The target is an endonuclease domain-containing protein from Propionibacterium.

Target sequence: MCMTLPGVESALESRYVRNVVRDHALPEGERQVWLGRTRVDCLIPEYGLIIELDGRAHHEHRRFRDMGRDNANLVDRGLVTLRYGWHDVATRPCSVARQLASILHRRGWDGRPRPCKRCREPGPQLH

Starting minibinder sequence: MPEYLREFFRSYRRLRRYLRKNGIEPYRIVFDPSKSSKYVTVIVKYKDLKGRDVLKIVKVRQN

Modelled complex:
Amino acid sequence: MCMTLPGVESALESRYVRNVVRDHALPEGERQVWLGRTRVDCLIPEYGLIIELDGRAHHEHRRFRDMGRDNANLVDRGLVTLRYGWHDVATRPCSVARQLASILHRRGWDGRPRPCKRCREPGPQLH
Amino acid sequence: MPEYLREFFRSYRRLRRYLRKNGIEPYRIVFDPSKSSKYVTVIVKYKDLKGRDVLKIVKVRQN
């Protein structure tokens, strides 16, 4: 049986869900959601957030297309796009979770993020 | 949150709870939250317990 389908699972998406969302008790949203003719990696619809997980670094022409799509989603749909890459998710998931929790609170989420094992250990934290 | 969005998400969460309870993973979700539309809509496509393709629409009028 195929464990992975094209465009469904990636190491980055799995790491985001486990290390950012579930480890910190954040809203999971829906993955692989269509918005018109485009598909987004994750949508947290109650709070108007799109999460895009991009493991590719430094692709300038894709960055311009992404910015245009993100702006259209904001203007036409009221959806804010947060983009995270490997550096964000792999090396500083607690910082990503804190940022995401802050944004969720500003948009009406009334929950509390749970500290994970890493949050409880004293030490410098990356931003 | 406006009351129509509360109604919308209540309905949508009810559908998702049903699917989760029955072990059904949707194979396509189309969400249309356009501010200019008269409606907030999500279309969920899944296979039911008999293996039939189902298209379910949760749709609420804005205002």

All structures and binding effects described here, however plausible, are computed predictions rather than measurements.

## Trial 1: Y12→N

Y12→N, in the binder's first helix, lowers predicted affinity relative to the starting design, which remains the incumbent. The tyrosine lies against target E30 and hydrogen-bonds to it, whereas the mutant cannot be placed reliably. Asparagine can also donate a hydrogen bond, but probably lacks the reach and packing surface.

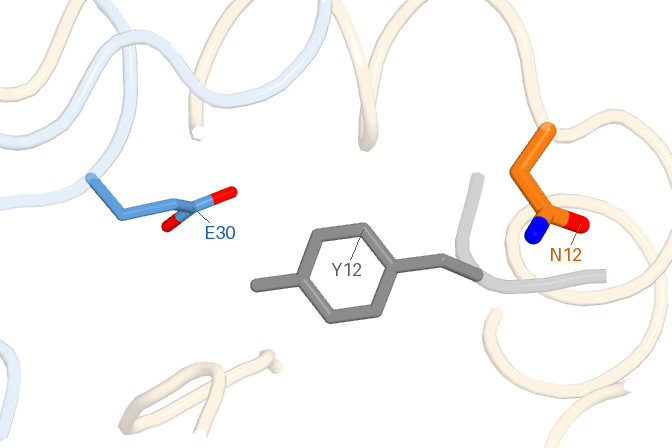
Y12→N beside target E30, with the old side chain gray, the new one orange and target residues blue. Here and below, any dashes link polar atoms that lie close in one sampled model; the text goes by what most predictions agree on, which may be fewer bonds.

## Trial 2: R28→K

Predicted affinity is essentially unchanged by R28→K in the binder's first strand, so the incumbent keeps arginine. Both residues rest against target W34, suggesting that either long, basic side chain can cover the indole ring.

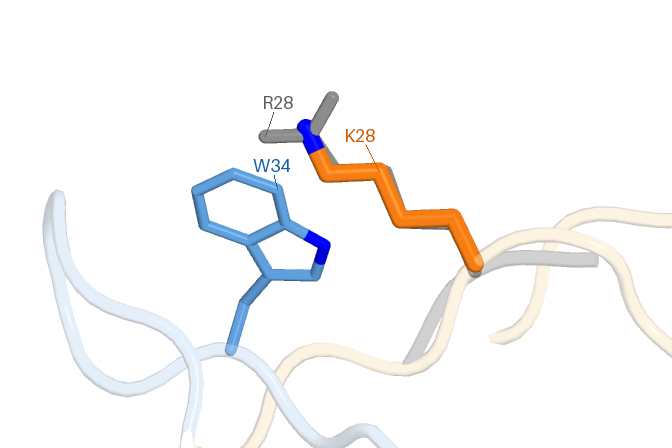
R28→K beside target W34.

## Trial 3: I29→G

The calculation disfavors I29→G, in the same strand. Binder I29 shares a main-chain hydrogen bond with target W34, and the mutant has no dependable binding mode. Glycine keeps the necessary backbone atoms, so the cost may come from a more flexible strand or lost side-chain packing.

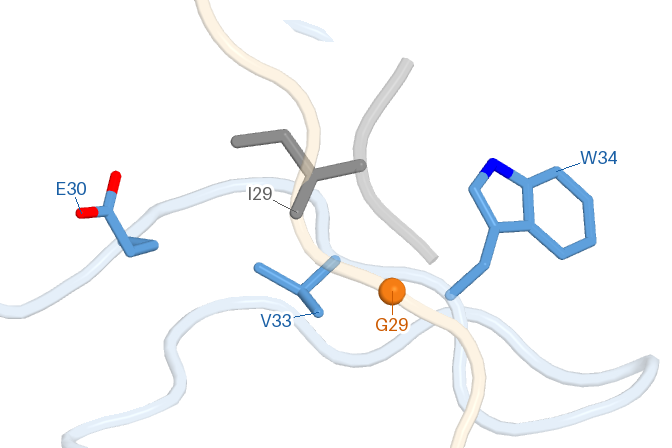
I29→G overlaid on the incumbent's pose, with target E30, V33 and W34.

## Trial 4: F31→V

With F31→V, farther along the first strand, predicted affinity is lower. The phenylalanine contacts a hydrophobic patch formed by target V33, L43 and P45, while its backbone hydrogen-bonds to that of W34. No convincing complex emerges with valine, which is nonpolar but probably too short to span the patch.

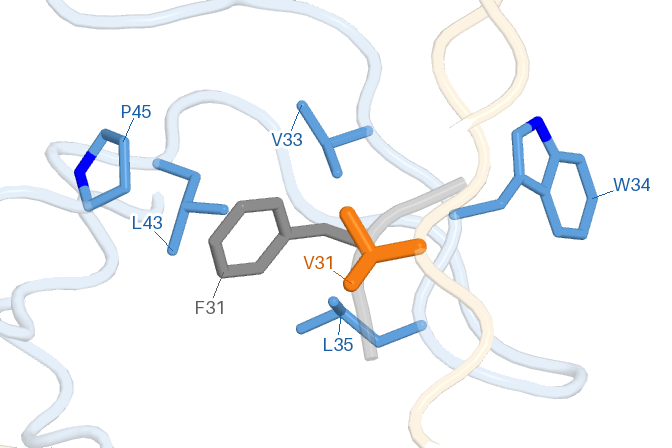
F31→V among target V33, W34, L35, L43 and P45.

## Trial 5: K35→R

K35→R, in the loop after the binder's first strand, is disfavored by the calculation. The lysine only grazes target residues L74 to G78, and the mutant's placement is uncertain. Charge is conserved, and these faint contacts do not explain the loss.

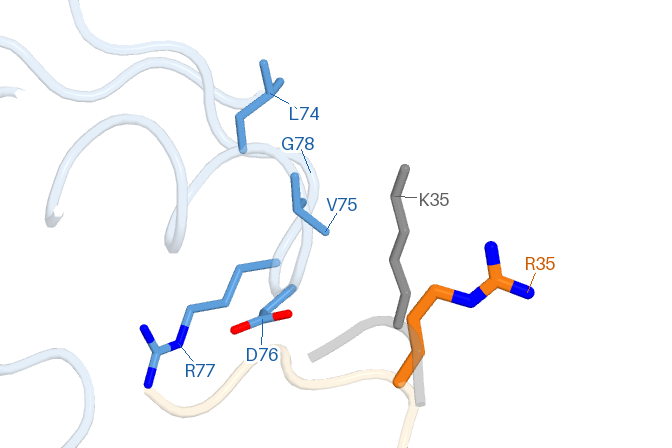
K35→R near target residues L74 to G78.

## Trial 6: F31→W

The strand mutation F31→W gives lower predicted affinity. Phenylalanine's fit against target V33, L43 and P45 gives way to an unresolved binding mode. Aromatic character alone seems insufficient, and the larger indole may be hard to accommodate beside the paired backbones.

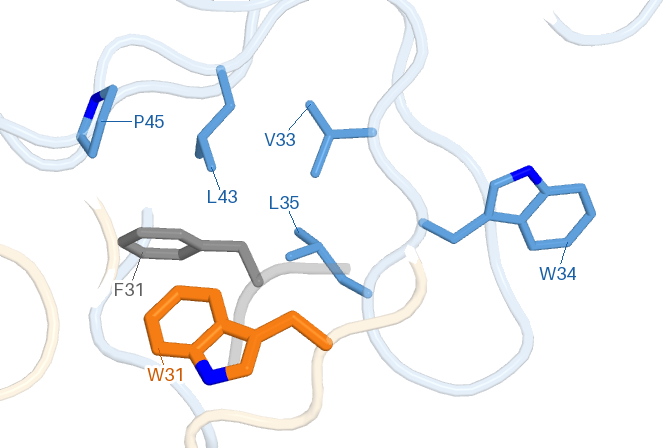
F31→W among target V33, W34, L35, L43 and P45.

## Trial 7: Y12→R

In the first helix, Y12→R is disfavored by the calculation. Arginine could in principle replace tyrosine's hydrogen bond to target E30 with a salt bridge, yet the mutant does not dock convincingly. Together with the asparagine result, this suggests that the ring's shape and packing matter.

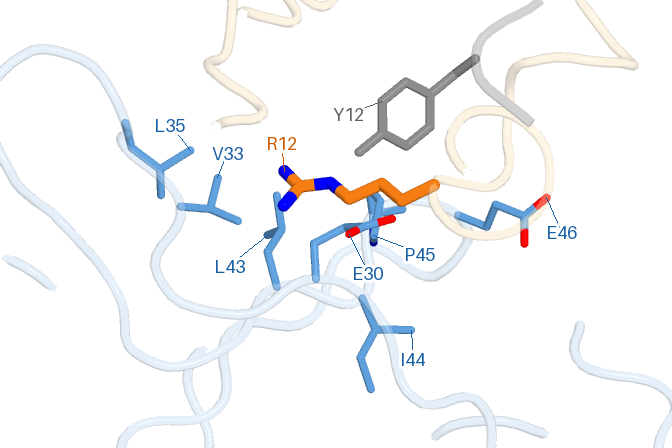
Y12→R overlaid on the incumbent's pose, with target residues including E30, P45 and E46.

## Trial 8: P33→L

P33→L, in the loop after the first strand, gives much higher predicted affinity and becomes the incumbent. Proline sits against target L35 and R77, while leucine only brushes L43, D76, R77 and L79. Such light contacts hardly explain so large a gain. Removing proline's backbone constraint may let the loop settle better: binder K35 now makes a main-chain hydrogen bond with target D76.

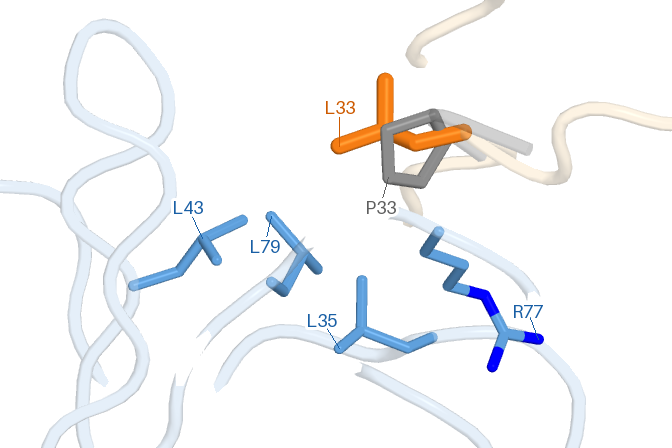
P33→L with target L35, L43, R77 and L79.

## Trial 9: F31→D

The calculation strongly disfavors F31→D against the new incumbent. The strand loses the ring that covers target V33, L43 and P45, and no reliable pose is found. Burying a carboxylate against this nonpolar surface would probably be costly.

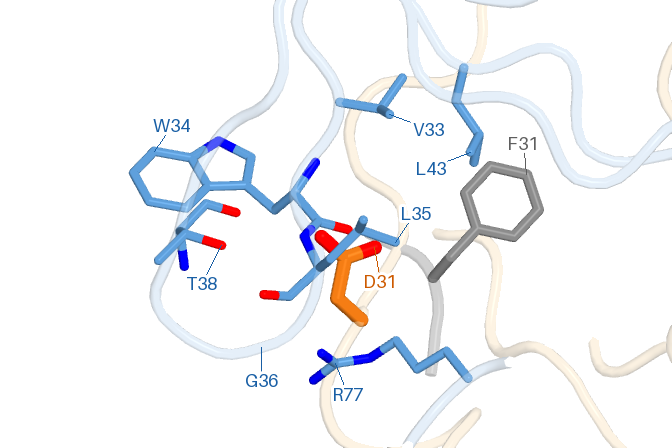
F31→D overlaid on the incumbent's pose, with target residues including V33, W34 and L43.

## Trial 10: F9→Q

Predicted affinity is far lower with F9→Q in the first helix. Binder F9 leans on target P45 and E46, and with glutamine the complex becomes uncertain. Aromatic rings stack well on proline, a contact that a flexible, polar amide is unlikely to replace.

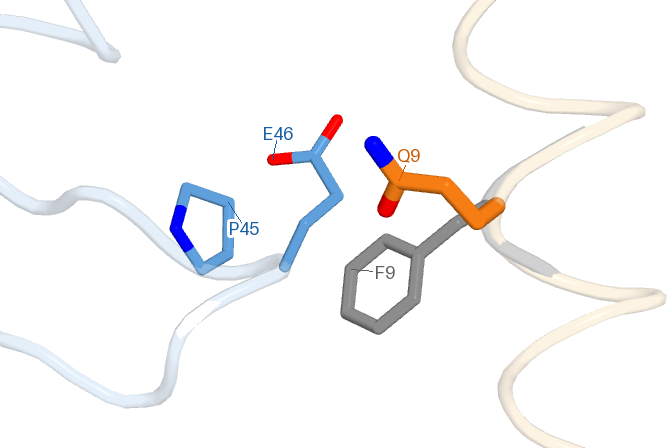
F9→Q overlaid on the incumbent's pose, with target P45 and E46.

## Trial 11: F31→L

F31→L, in the first strand, is heavily disfavored by the calculation. Leucine keeps the backbone bond to target W34 and adds one to G36, but contacts L35 and L43 in place of V33, L43 and P45. The binder shifts: its M1 and Y4 reach target E46 and R77, respectively, while its F9 leaves P45 and its K35 loses its hold on D76 and R77. Phenylalanine's shape apparently helps align the wider interface.

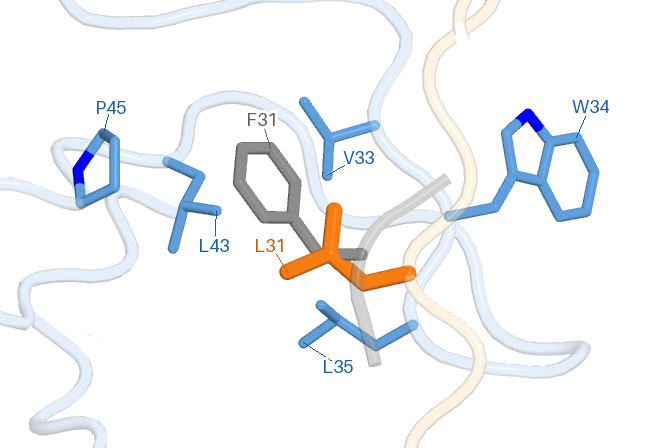
F31→L among target V33, W34, L35, L43 and P45.

## Trial 12: L33→G

The loop mutation L33→G sharply lowers predicted affinity. Leucine's light contacts are replaced by a backbone hydrogen bond to target R77, and the pose moves. Binder M1 and Y4 again engage the target, but F31 comes away from its hydrophobic patch. Removing proline is therefore not enough; leucine probably supplies useful bulk without glycine's flexibility.

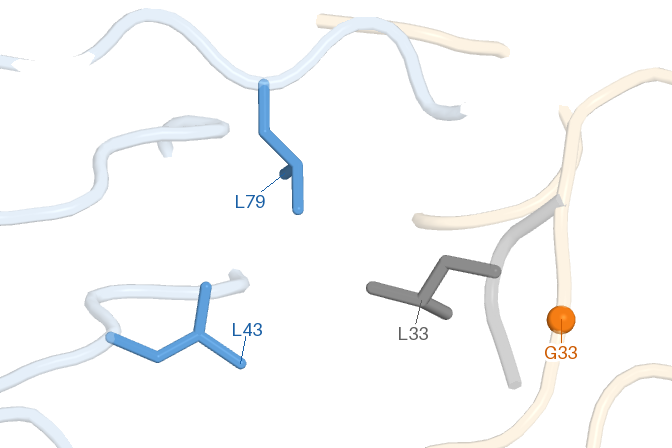
L33→G near target L43 and L79.

## Trial 13: K35→M

Predicted affinity is lower for K35→M in the same loop. Methionine preserves the main-chain bond to target D76 and extends the packing from R77 to D76 and G78 as well, so the contacts do not explain the result. Losing positive charge near D76 might contribute, although arginine's earlier result argues that charge alone is insufficient.

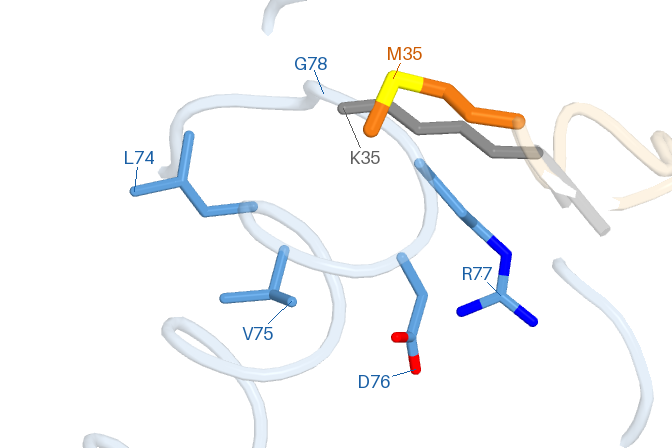
K35→M near target residues L74 to G78.

## Trial 14: V30→E

The calculation favors V30→E in the binder's first strand, and the mutation is carried forward. Valine and glutamate both lie against target W34, so no new contact accounts for the gain. Glutamate may suit a partly exposed site, with its methylenes on the ring and its charge in water.

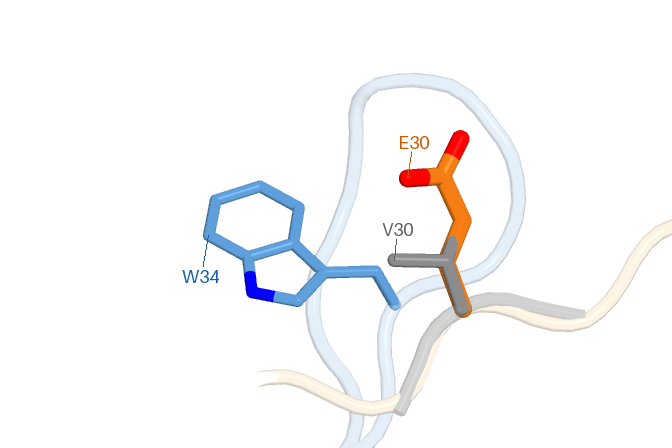
V30→E beside target W34.

## Trial 15: V44→F

With V44→F in the binder's second strand, predicted affinity is higher, making this variant the incumbent. Valine has no persistent target contact, and phenylalanine only skims target E30. The benefit may be indirect, through support of the first helix, where binder Y12, R13 and R16 gain packing against target P45, E46 and E30, respectively.

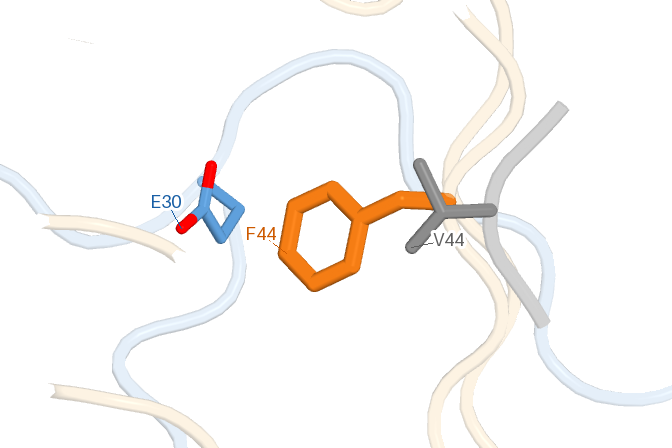
V44→F near target E30.

## Trial 16: Y12→G

Y12→G, in the first helix, is strongly disfavored by the calculation. Tyrosine hydrogen-bonds to target E30 and rests on both E30 and P45, while glycine makes no lasting contact. The binder repositions and gains contacts elsewhere, including a salt bridge from its E25 to target R31, but its R13 loses target E46 and its F31 loses P45. The missing ring and a less stable helix could both contribute.

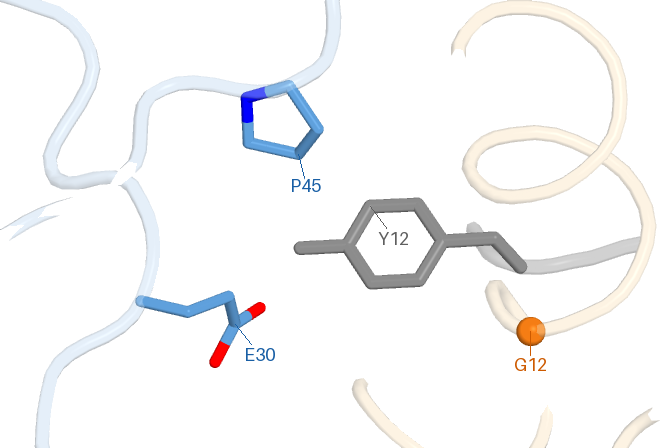
Y12→G with target E30 and P45.

## The final design

The best design overall carries V30→E + P33→L + V44→F, with a confidently modelled interface and far higher predicted affinity than the start.

Final sequence: MPEYLREFFRSYRRLRRYLRKNGIEPYRIEFDLSKSSKYVTVIFKYKDLKGRDVLKIVKVRQN

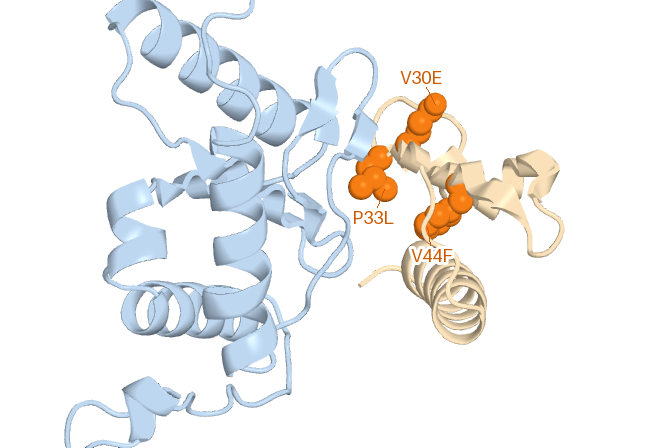
The final complex, with the target pale blue, the binder pale orange and the side chains from V30→E + P33→L + V44→F as orange spheres.

## What this target wants from a binder

The predictions favor a binder strand that pairs with the backbone of target W34 through I29 and F31. Position 31 calls for phenylalanine, which covers target V33, L43 and P45 and outperforms valine, leucine, tryptophan and aspartate. Against W34, binder position 28 accepts arginine or lysine, and position 30 does better with glutamate than valine.

On the binder's helix, the favored arrangement has aromatic F9 and Y12 against target P45, with Y12 also bonding to target E30. Binder R13 and R16 form salt bridges to target E46 and E30, though neither arginine is varied here. Phenylalanine at binder position 44 appears to reinforce this face.

In the binder's loop, the predictions prefer leucine at 33, which contacts target L79 in the final model, and lysine at 35, whose backbone bonds to target D76. They argue against glycine at 12, 29 or 33, and against trading the interface's aromatic rings for flexible polar side chains.